Student: The target is an N-acetylmuramoyl-L-alanine amidase family 2 protein from Bacilli, possibly just one domain: MWGGFPHYKYRHGKNKPEGVVVHETGNPNSTIFNEIAYMKKNYRNAFVHTFVDDDHIINIASTKYLCWGVGYPGNARFVQFEQVEMHSKKSFASEVENAAYYTAYILKKYHLKPNDACYDGKGTVWSHKAVAHYLGGSDHTDPAGYYKNRGKKYFHQSYTMKQFYKLVLTNYGNL

The starting design is a 73-residue minibinder: MSRRERLRRLLREARRELIERRRARGIDAEELADLFLENFDGLFTLYPPPIVDFEDFTAEEIAAADDDGEYFD

The two are predicted to dock like this:
């Protein structure tokens, strides 16, 4: 029987995050439902707040409390979500739009302004790669490889966190 | 209603709402391909699905929800 994720406050005893971390699962052959089920069973190793694919935004852990998807100290600071790997032009684009919407939604929810942290380590919108590089705690590089691969495959140019951040800005303005 | 039925109803209602949001926007699948180029400049967005909460469901209940393989078209 499921007893829930552990509840630990963000750093400084707060029930609010300082920003958002964007991940992707790295599993080419799993669904959002497979990913969530796996993570609920194995949450002691890692967990995130939310999963996204082309047609779903599914929260699994309350954003009032931290999760552990990037190691310390990033875990104590951020809402974190995973993108499931998509396999078509349409589904990849829809997923990226949903992920950008969710990022903007969380920023608005917690009265944070968009600020791209991926290239200077300062701000509210982070990739796992950026957290690992600027804050430490892990050595992961997602979602950079996934975005690059699908951008080249479907649109003949790399997709990057710069482009994702522009989409977050548009969604933030529309909320 | 069983927990499995509640989960499936939650997903069906969320899917219905997503379809309504996207239809109200008036964008079809062929237009979506053209609009993906604007995705790179961040000038356009789709209506997103509603955010759904699975916190209270077990891993087993969620895995069972995967059996349909449904897509929005």
């Amino acid at each position: 029987m499921w007893g829930g994720f552990p509840h630990y406050k963000y750093r400084h005893g707060k029930n609010k995050p300082e920003g958002v971390v964007v991940h992707e699962t790295g599993n080419p052959n799993s669904t959002i439902f497979n990913e969530i089920a796996y993570m609920k069973k194995n949450y002691r190793n890692a967990f995130v707040h939310t999963f996204v694919d082309d047609d779903h935004i599914i929260n699994i852990a309350s954003t009032k409390y931290l999760c552990w998807g990037v190691g310390y100290p990033g875990n104590a600071r951020f809402v974190q979500f995973e993108q499931v790997e998509m396999h078509s032009k349409k589904s990849f684009a829809s997923e990226v739009e949903n992920a950008a919407y969710y990022t903007a939604y969380i920023l608005k929810k917690y009265h944070l302004k968009p600020n791209d942290a991926c290239y200077d380590g300062k701000g509210t919108v982070w990739s796992h790669k950026a957290v690992a590089h600027y804050l430490g705690g892990s050595d992961h590089t997602d979602p950079a490889g996934y975005y690059k691969n699908r951008g080249k495959k479907y649109f003949h140019q790399s997709y990057t966190m710069k482009q994702f951040y522009k989409l977050v800005l548009t969604n933030y303005g529309n909320l | 209603m069983s927990r499995r039925e509640r989960l499936r109803r939650l997903l069906r209602e969320a899917r219905r709402e997503l379809i309504e949001r996207r239809r109200a926007r008036g964008i079809d699948a062929e237009e979506l391909a053209d609009l993906f180029l604007e995705n790179f400049d961040g000038l356009f967005t789709l209506y997103p699905p509603p955010i759904v909460d699975f916190e209270d469901f077990t891993a087993e209940e969620i895995a069972a929800a995967d059996d349909d393989g449904e897509y929005f078209d």

Where do they meet?

Tutor: All structures and binding effects here are computed, and none is measured. The binder's second helix lies near the target's K90, A93 and F155. A long binder loop then passes the target's E97 and Y101 and runs alongside its strand from H56 to N59. The binder's third helix covers the target's F33, I36 and K40.

Student: Call the best design so far the template. Does V52E help or harm its predicted binding?

Tutor: It harms it greatly. The binder's V52 forms backbone hydrogen bonds with the target's I57 and N59, whereas the glutamate design has no reliable modelled placement. A plausible reading is that this pairing favors a nonpolar, strand-forming side chain and tolerates a charge poorly.

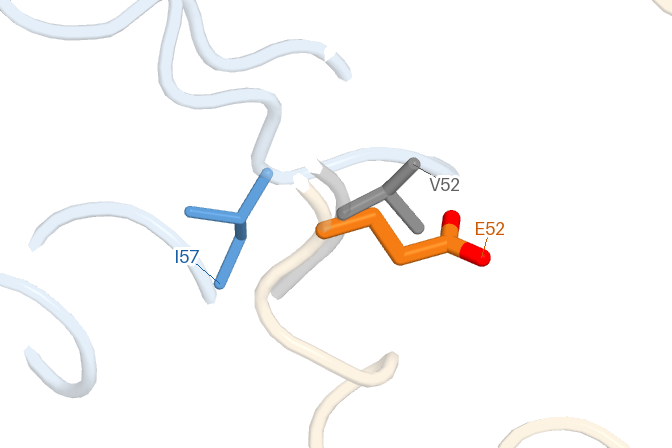
V52E beside the target's I57, with the old side chain gray, the new one orange and target residues blue. The close-ups each come from a single predicted structure, whose polar contacts are dashed; only those that persist from model to model count as bonds in the text.

Student: Does E55S weaken the binder's hold?

Tutor: No, the predicted hold is about the same. Serine keeps this loop residue's backbone hydrogen bonds to the target's W2 and K40 and still touches I60, though no longer A61. The backbone seems to matter more here than the acidic group. The template keeps E55.

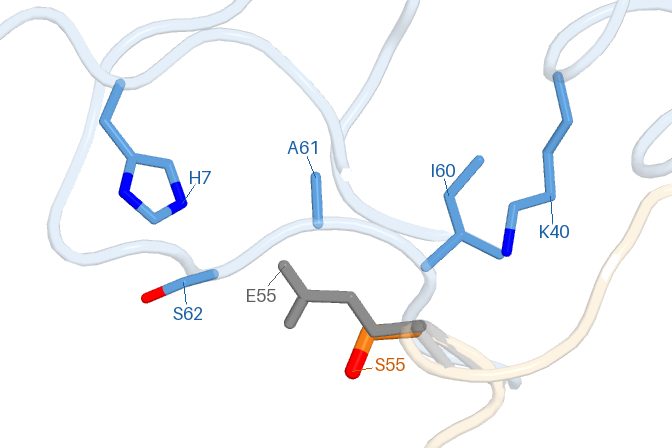
E55S with the target's H7, K40, I60, A61 and S62.

Student: Is N39D harmful or helpful to the complex?

Tutor: It is predicted to be roughly neutral. N39, in the binder's second helix, only grazes the target's E97 and L167, and aspartate makes no lasting contact, so there is probably little to lose. The substitution is not kept.

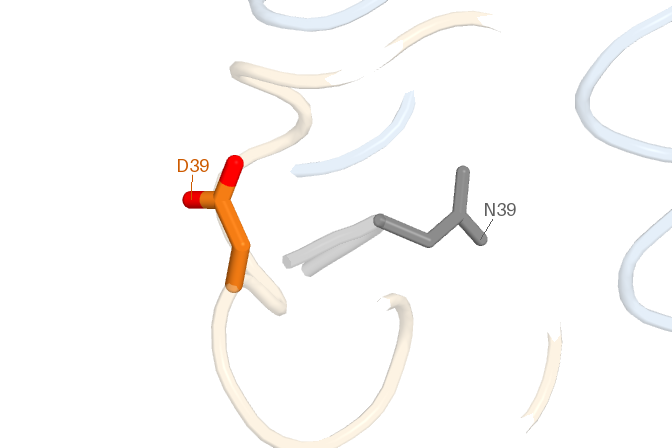
N39D, with the old binder laid onto the new pose and no target residue close enough to draw.

Student: Does F54L leave binding better or worse than the template's?

Tutor: Better, by prediction, so this design becomes the template. Leucine retains the loop's packing against the target's I58 and its backbone bonds to K40 and N59. It gives up the target's F33, which the binder's Y71 now touches, while the binder's E30 meets the target's K90. A smaller hydrophobic side chain may fit more comfortably beside the strand.

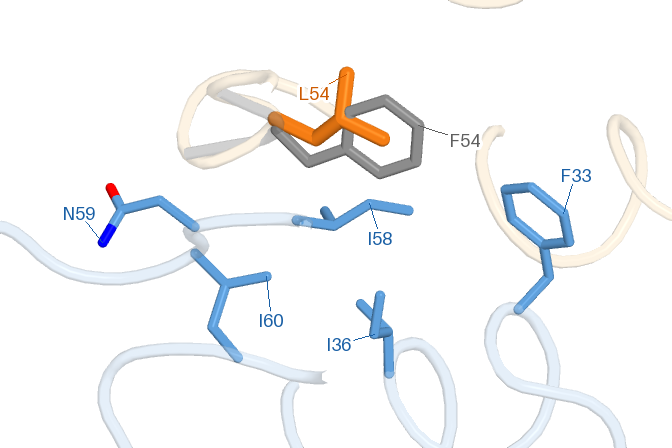
F54L among the target's F33, I36, I58, N59 and I60.

Student: Tell me plainly whether A33G+E55R+A65V helps or harms.

Tutor: It helps in the prediction, and all three carry forward. In the binder's third helix, V65 reaches the target's F33, which alanine did not steadily touch in the template. R55 keeps the backbone bonds and adds the target's A61 to its packing on I60. In the second helix, G33 only brushes the target's K89 and K90, where alanine rested against them.

Nearby, the binder's R22 switches from the target's D54 and D55 to S94, its L32 replaces E30 against K90, and its N39 bonds to E97. Extra nonpolar cover for the target's F33 is chemically sensible, but no single substitution can take the credit.

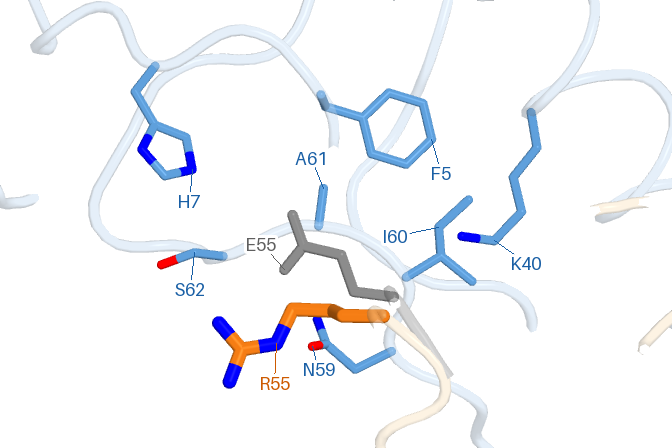
E55R with the target's F5, H7, K40, N59, I60, A61 and S62.

Student: Does D41Y reduce the hold?

Tutor: Yes, the predicted hold is reduced, so D41 stays. This binder loop aspartate forms a salt bridge with the target's K166, while tyrosine merely skims K166 and Q157. The binder's R22 also returns from the target's S94 to D55. The likely cost is losing a charge pair without gaining good packing.

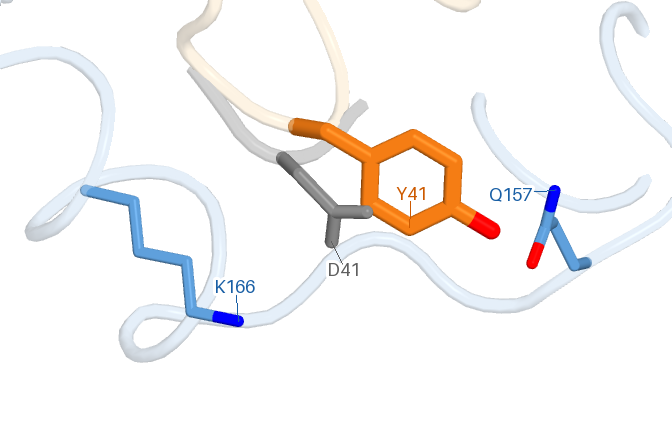
D41Y near the target's Q157 and K166.

Student: Is L43E harmful or helpful?

Tutor: Helpful, as modelled, and it joins the template. Leucine and glutamate both make only glancing contact with the target's T170, so the contacts do not explain the gain. Perhaps this loop position faces water and suits a polar residue.

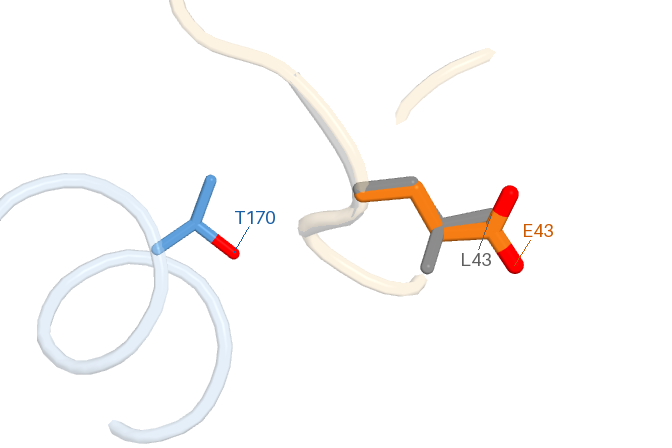
L43E beside the target's T170.

Student: Is binding better or worse with P49A?

Tutor: It is predicted to be better, and the template takes A49. Proline lies against the target's D55, H56, I57 and N98. Alanine packs only against H56 but gains a backbone hydrogen bond to N98. Unlike proline, it has a backbone NH to donate, and it allows the loop more freedom, either of which might explain the bond.

The binder's I51 also gains the target's Y101 and its L18 meets D55, while its F36 and N39 leave E97, so the benefit may be spread out.

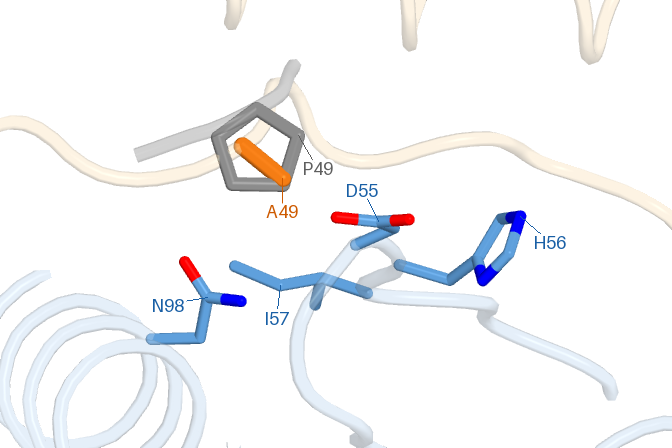
P49A with the target's D55, H56, I57 and N98.

Student: Does A59V help or harm?

Tutor: Neither, really, in the prediction. A59, in the binder's third helix, rests on the target's A37 and K41. Valine adds K40, and the bridge from the binder's D41 to the target's K166, which comes and goes between models, reappears. These additions apparently count for little, and alanine stays.

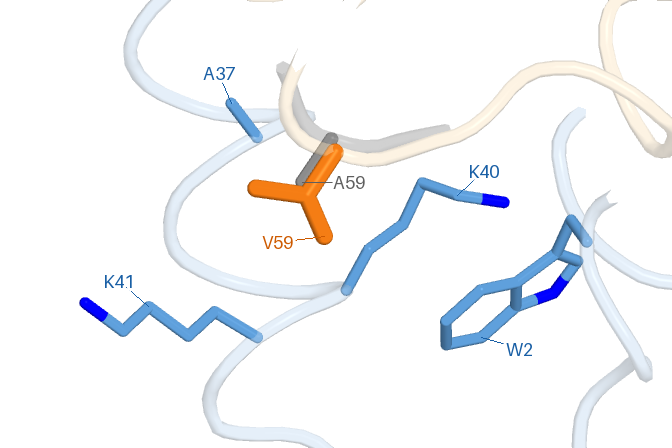
A59V near the target's W2, A37, K40 and K41.

Student: Does E60N loosen the hold?

Tutor: No, the computed hold is essentially unaffected. In the same helix, glutamate hardly reaches the target's K41, while asparagine hydrogen-bonds to it, and the D41 bridge appears again. A surface hydrogen bond competes with water, which may explain the lack of benefit. E60 remains.

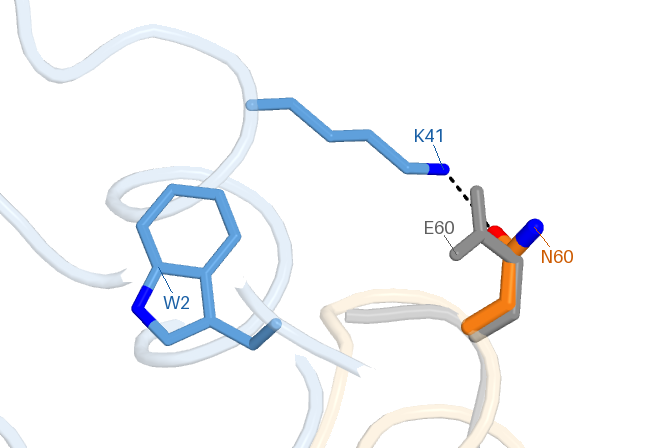
E60N with the target's W2 and K41.

Student: Is A59W harmful or helpful?

Tutor: It is expected to be about neutral, so the template is unchanged. Tryptophan touches the target's A37, K40 and K41, just as valine does. The binder's R15 picks up the target's D55 and H56, and its R55 bonds to K40, but its D66 loses T31 and F33. Position 59 seems open enough to accept bulk without rewarding it.

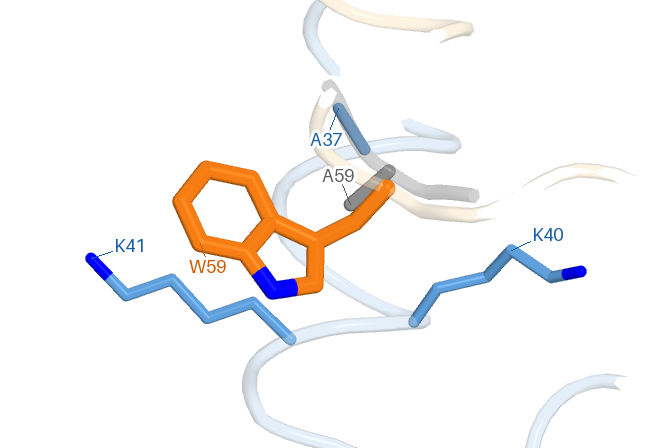
A59W against the target's A37, K40 and K41.

Student: Does L46K leave binding better or worse?

Tutor: Far worse, by prediction, so leucine stays. Both residues pack against the target's E97 and bond to it through the loop's backbone. Elsewhere, the binder's E30 loses a salt bridge to the target's K90, which hardly explains so large a drop. Lysine might look like a natural partner for E97, but it forms no salt bridge there, and its charge may be costly where leucine fits.

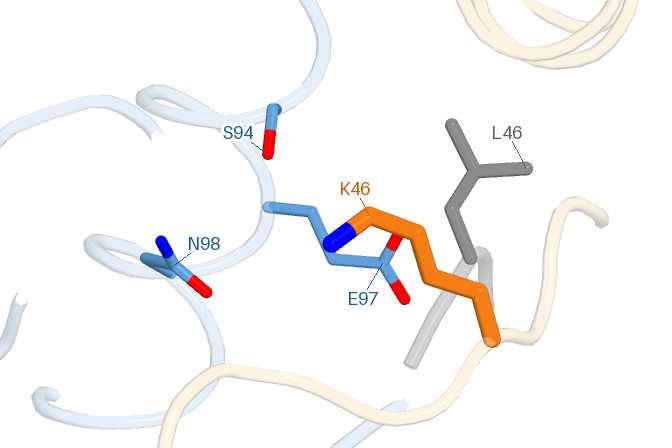
L46K with the target's S94, E97 and N98.

Student: Does V52I help or harm?

Tutor: Neither, as computed, and valine is retained. Isoleucine preserves the backbone pairing with the target's I57 and N59. Both side chains are nonpolar and branch near the backbone, which suits a strand and may explain why isoleucine is tolerated where glutamate is not.

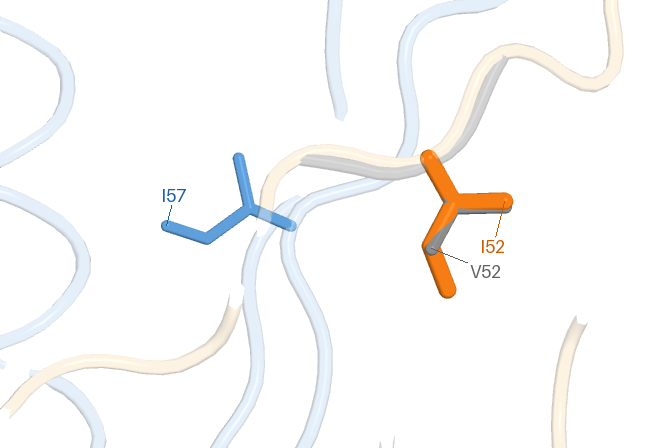
V52I beside the target's I57.

Student: Does L32F reduce the hold?

Tutor: Yes, the modelled hold is weaker, and L32 stays. In the binder's second helix, leucine leans on the target's K90, while phenylalanine lies against A93, S94 and E97 instead. The binder's A29 meets K90 and its F36 and N39 regain E97, but its E30 loses the bridge to K90. The ring may push the helix into a less favorable position, despite the added contacts.

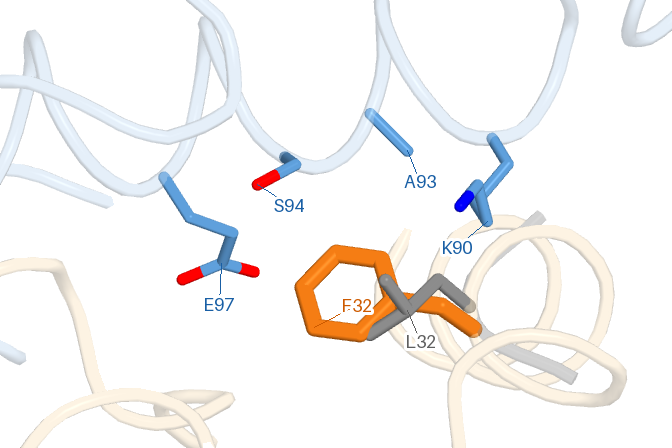
L32F among the target's K90, A93, S94 and E97.

Student: Is Y47N harmful or helpful to the complex?

Tutor: It is roughly neutral in the prediction and is not adopted. The loop's tyrosine scarcely touches the target's E97, and asparagine has no steady partner, though the binder's T45 gains a hydrogen bond to the target's N174. The ring seems to contribute little.

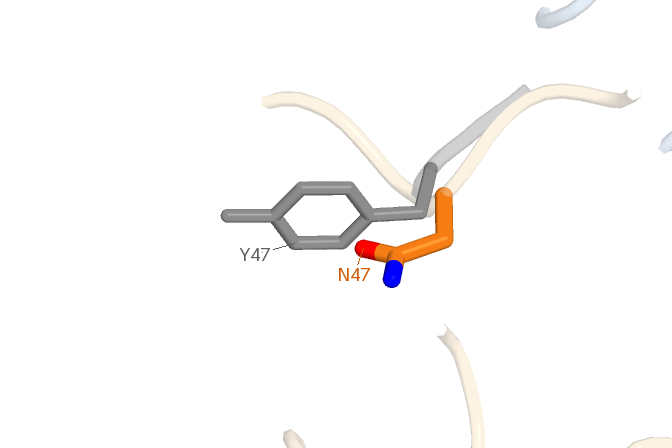
Y47N, with no target residue near enough to draw.

Student: Which design is best overall?

Tutor: The one carrying A33G+L43E+P49A+F54L+E55R+A65V. It is predicted to bind far better than the start, with a confidently modelled interface.

Its sequence is: MSRRERLRRLLREARRELIERRRARGIDAEELGDLFLENFDGEFTLYPAPIVDLRDFTAEEIAAVDDDGEYFD

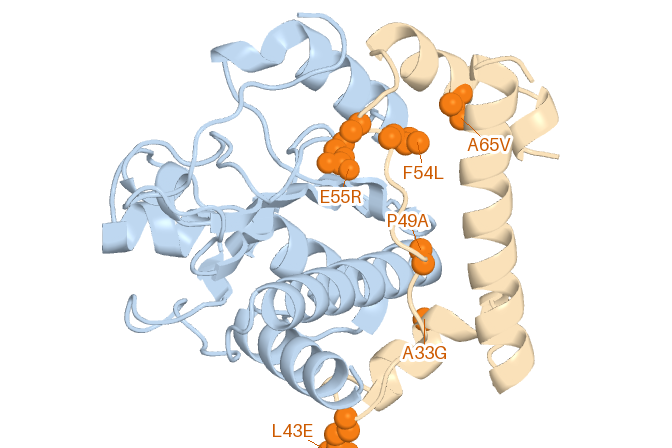
The whole final complex, with the target pale blue, the binder pale orange and side chains that differ from the start as orange spheres.

Student: What does this target want from a binder?

Tutor: The predictions favor a loop that pairs with the target's I57 and N59, with valine or isoleucine at binder position 52 and leucine over phenylalanine at 54. They favor leucine at 46 beside the target's E97, alanine over proline at 49 beside N98, and acidic residues at 41 and 43.

Nonpolar packing surrounds that pairing. The binder's F36 and F40 cover the target's F155 and Y159, its I51 meets Y101, Y102 and Y105, and its L11, I62 and V65 gather on F33. None of these is varied alone, so their importance is inferred from contacts. Binder positions 39, 47, 55, 59 and 60 tolerate the substitutions tried.

Above all, the predictions argue against glutamate at binder position 52 and lysine at 46. They also disfavor phenylalanine at 32 and tyrosine at 41, and they give no reward for extra bulk at 59.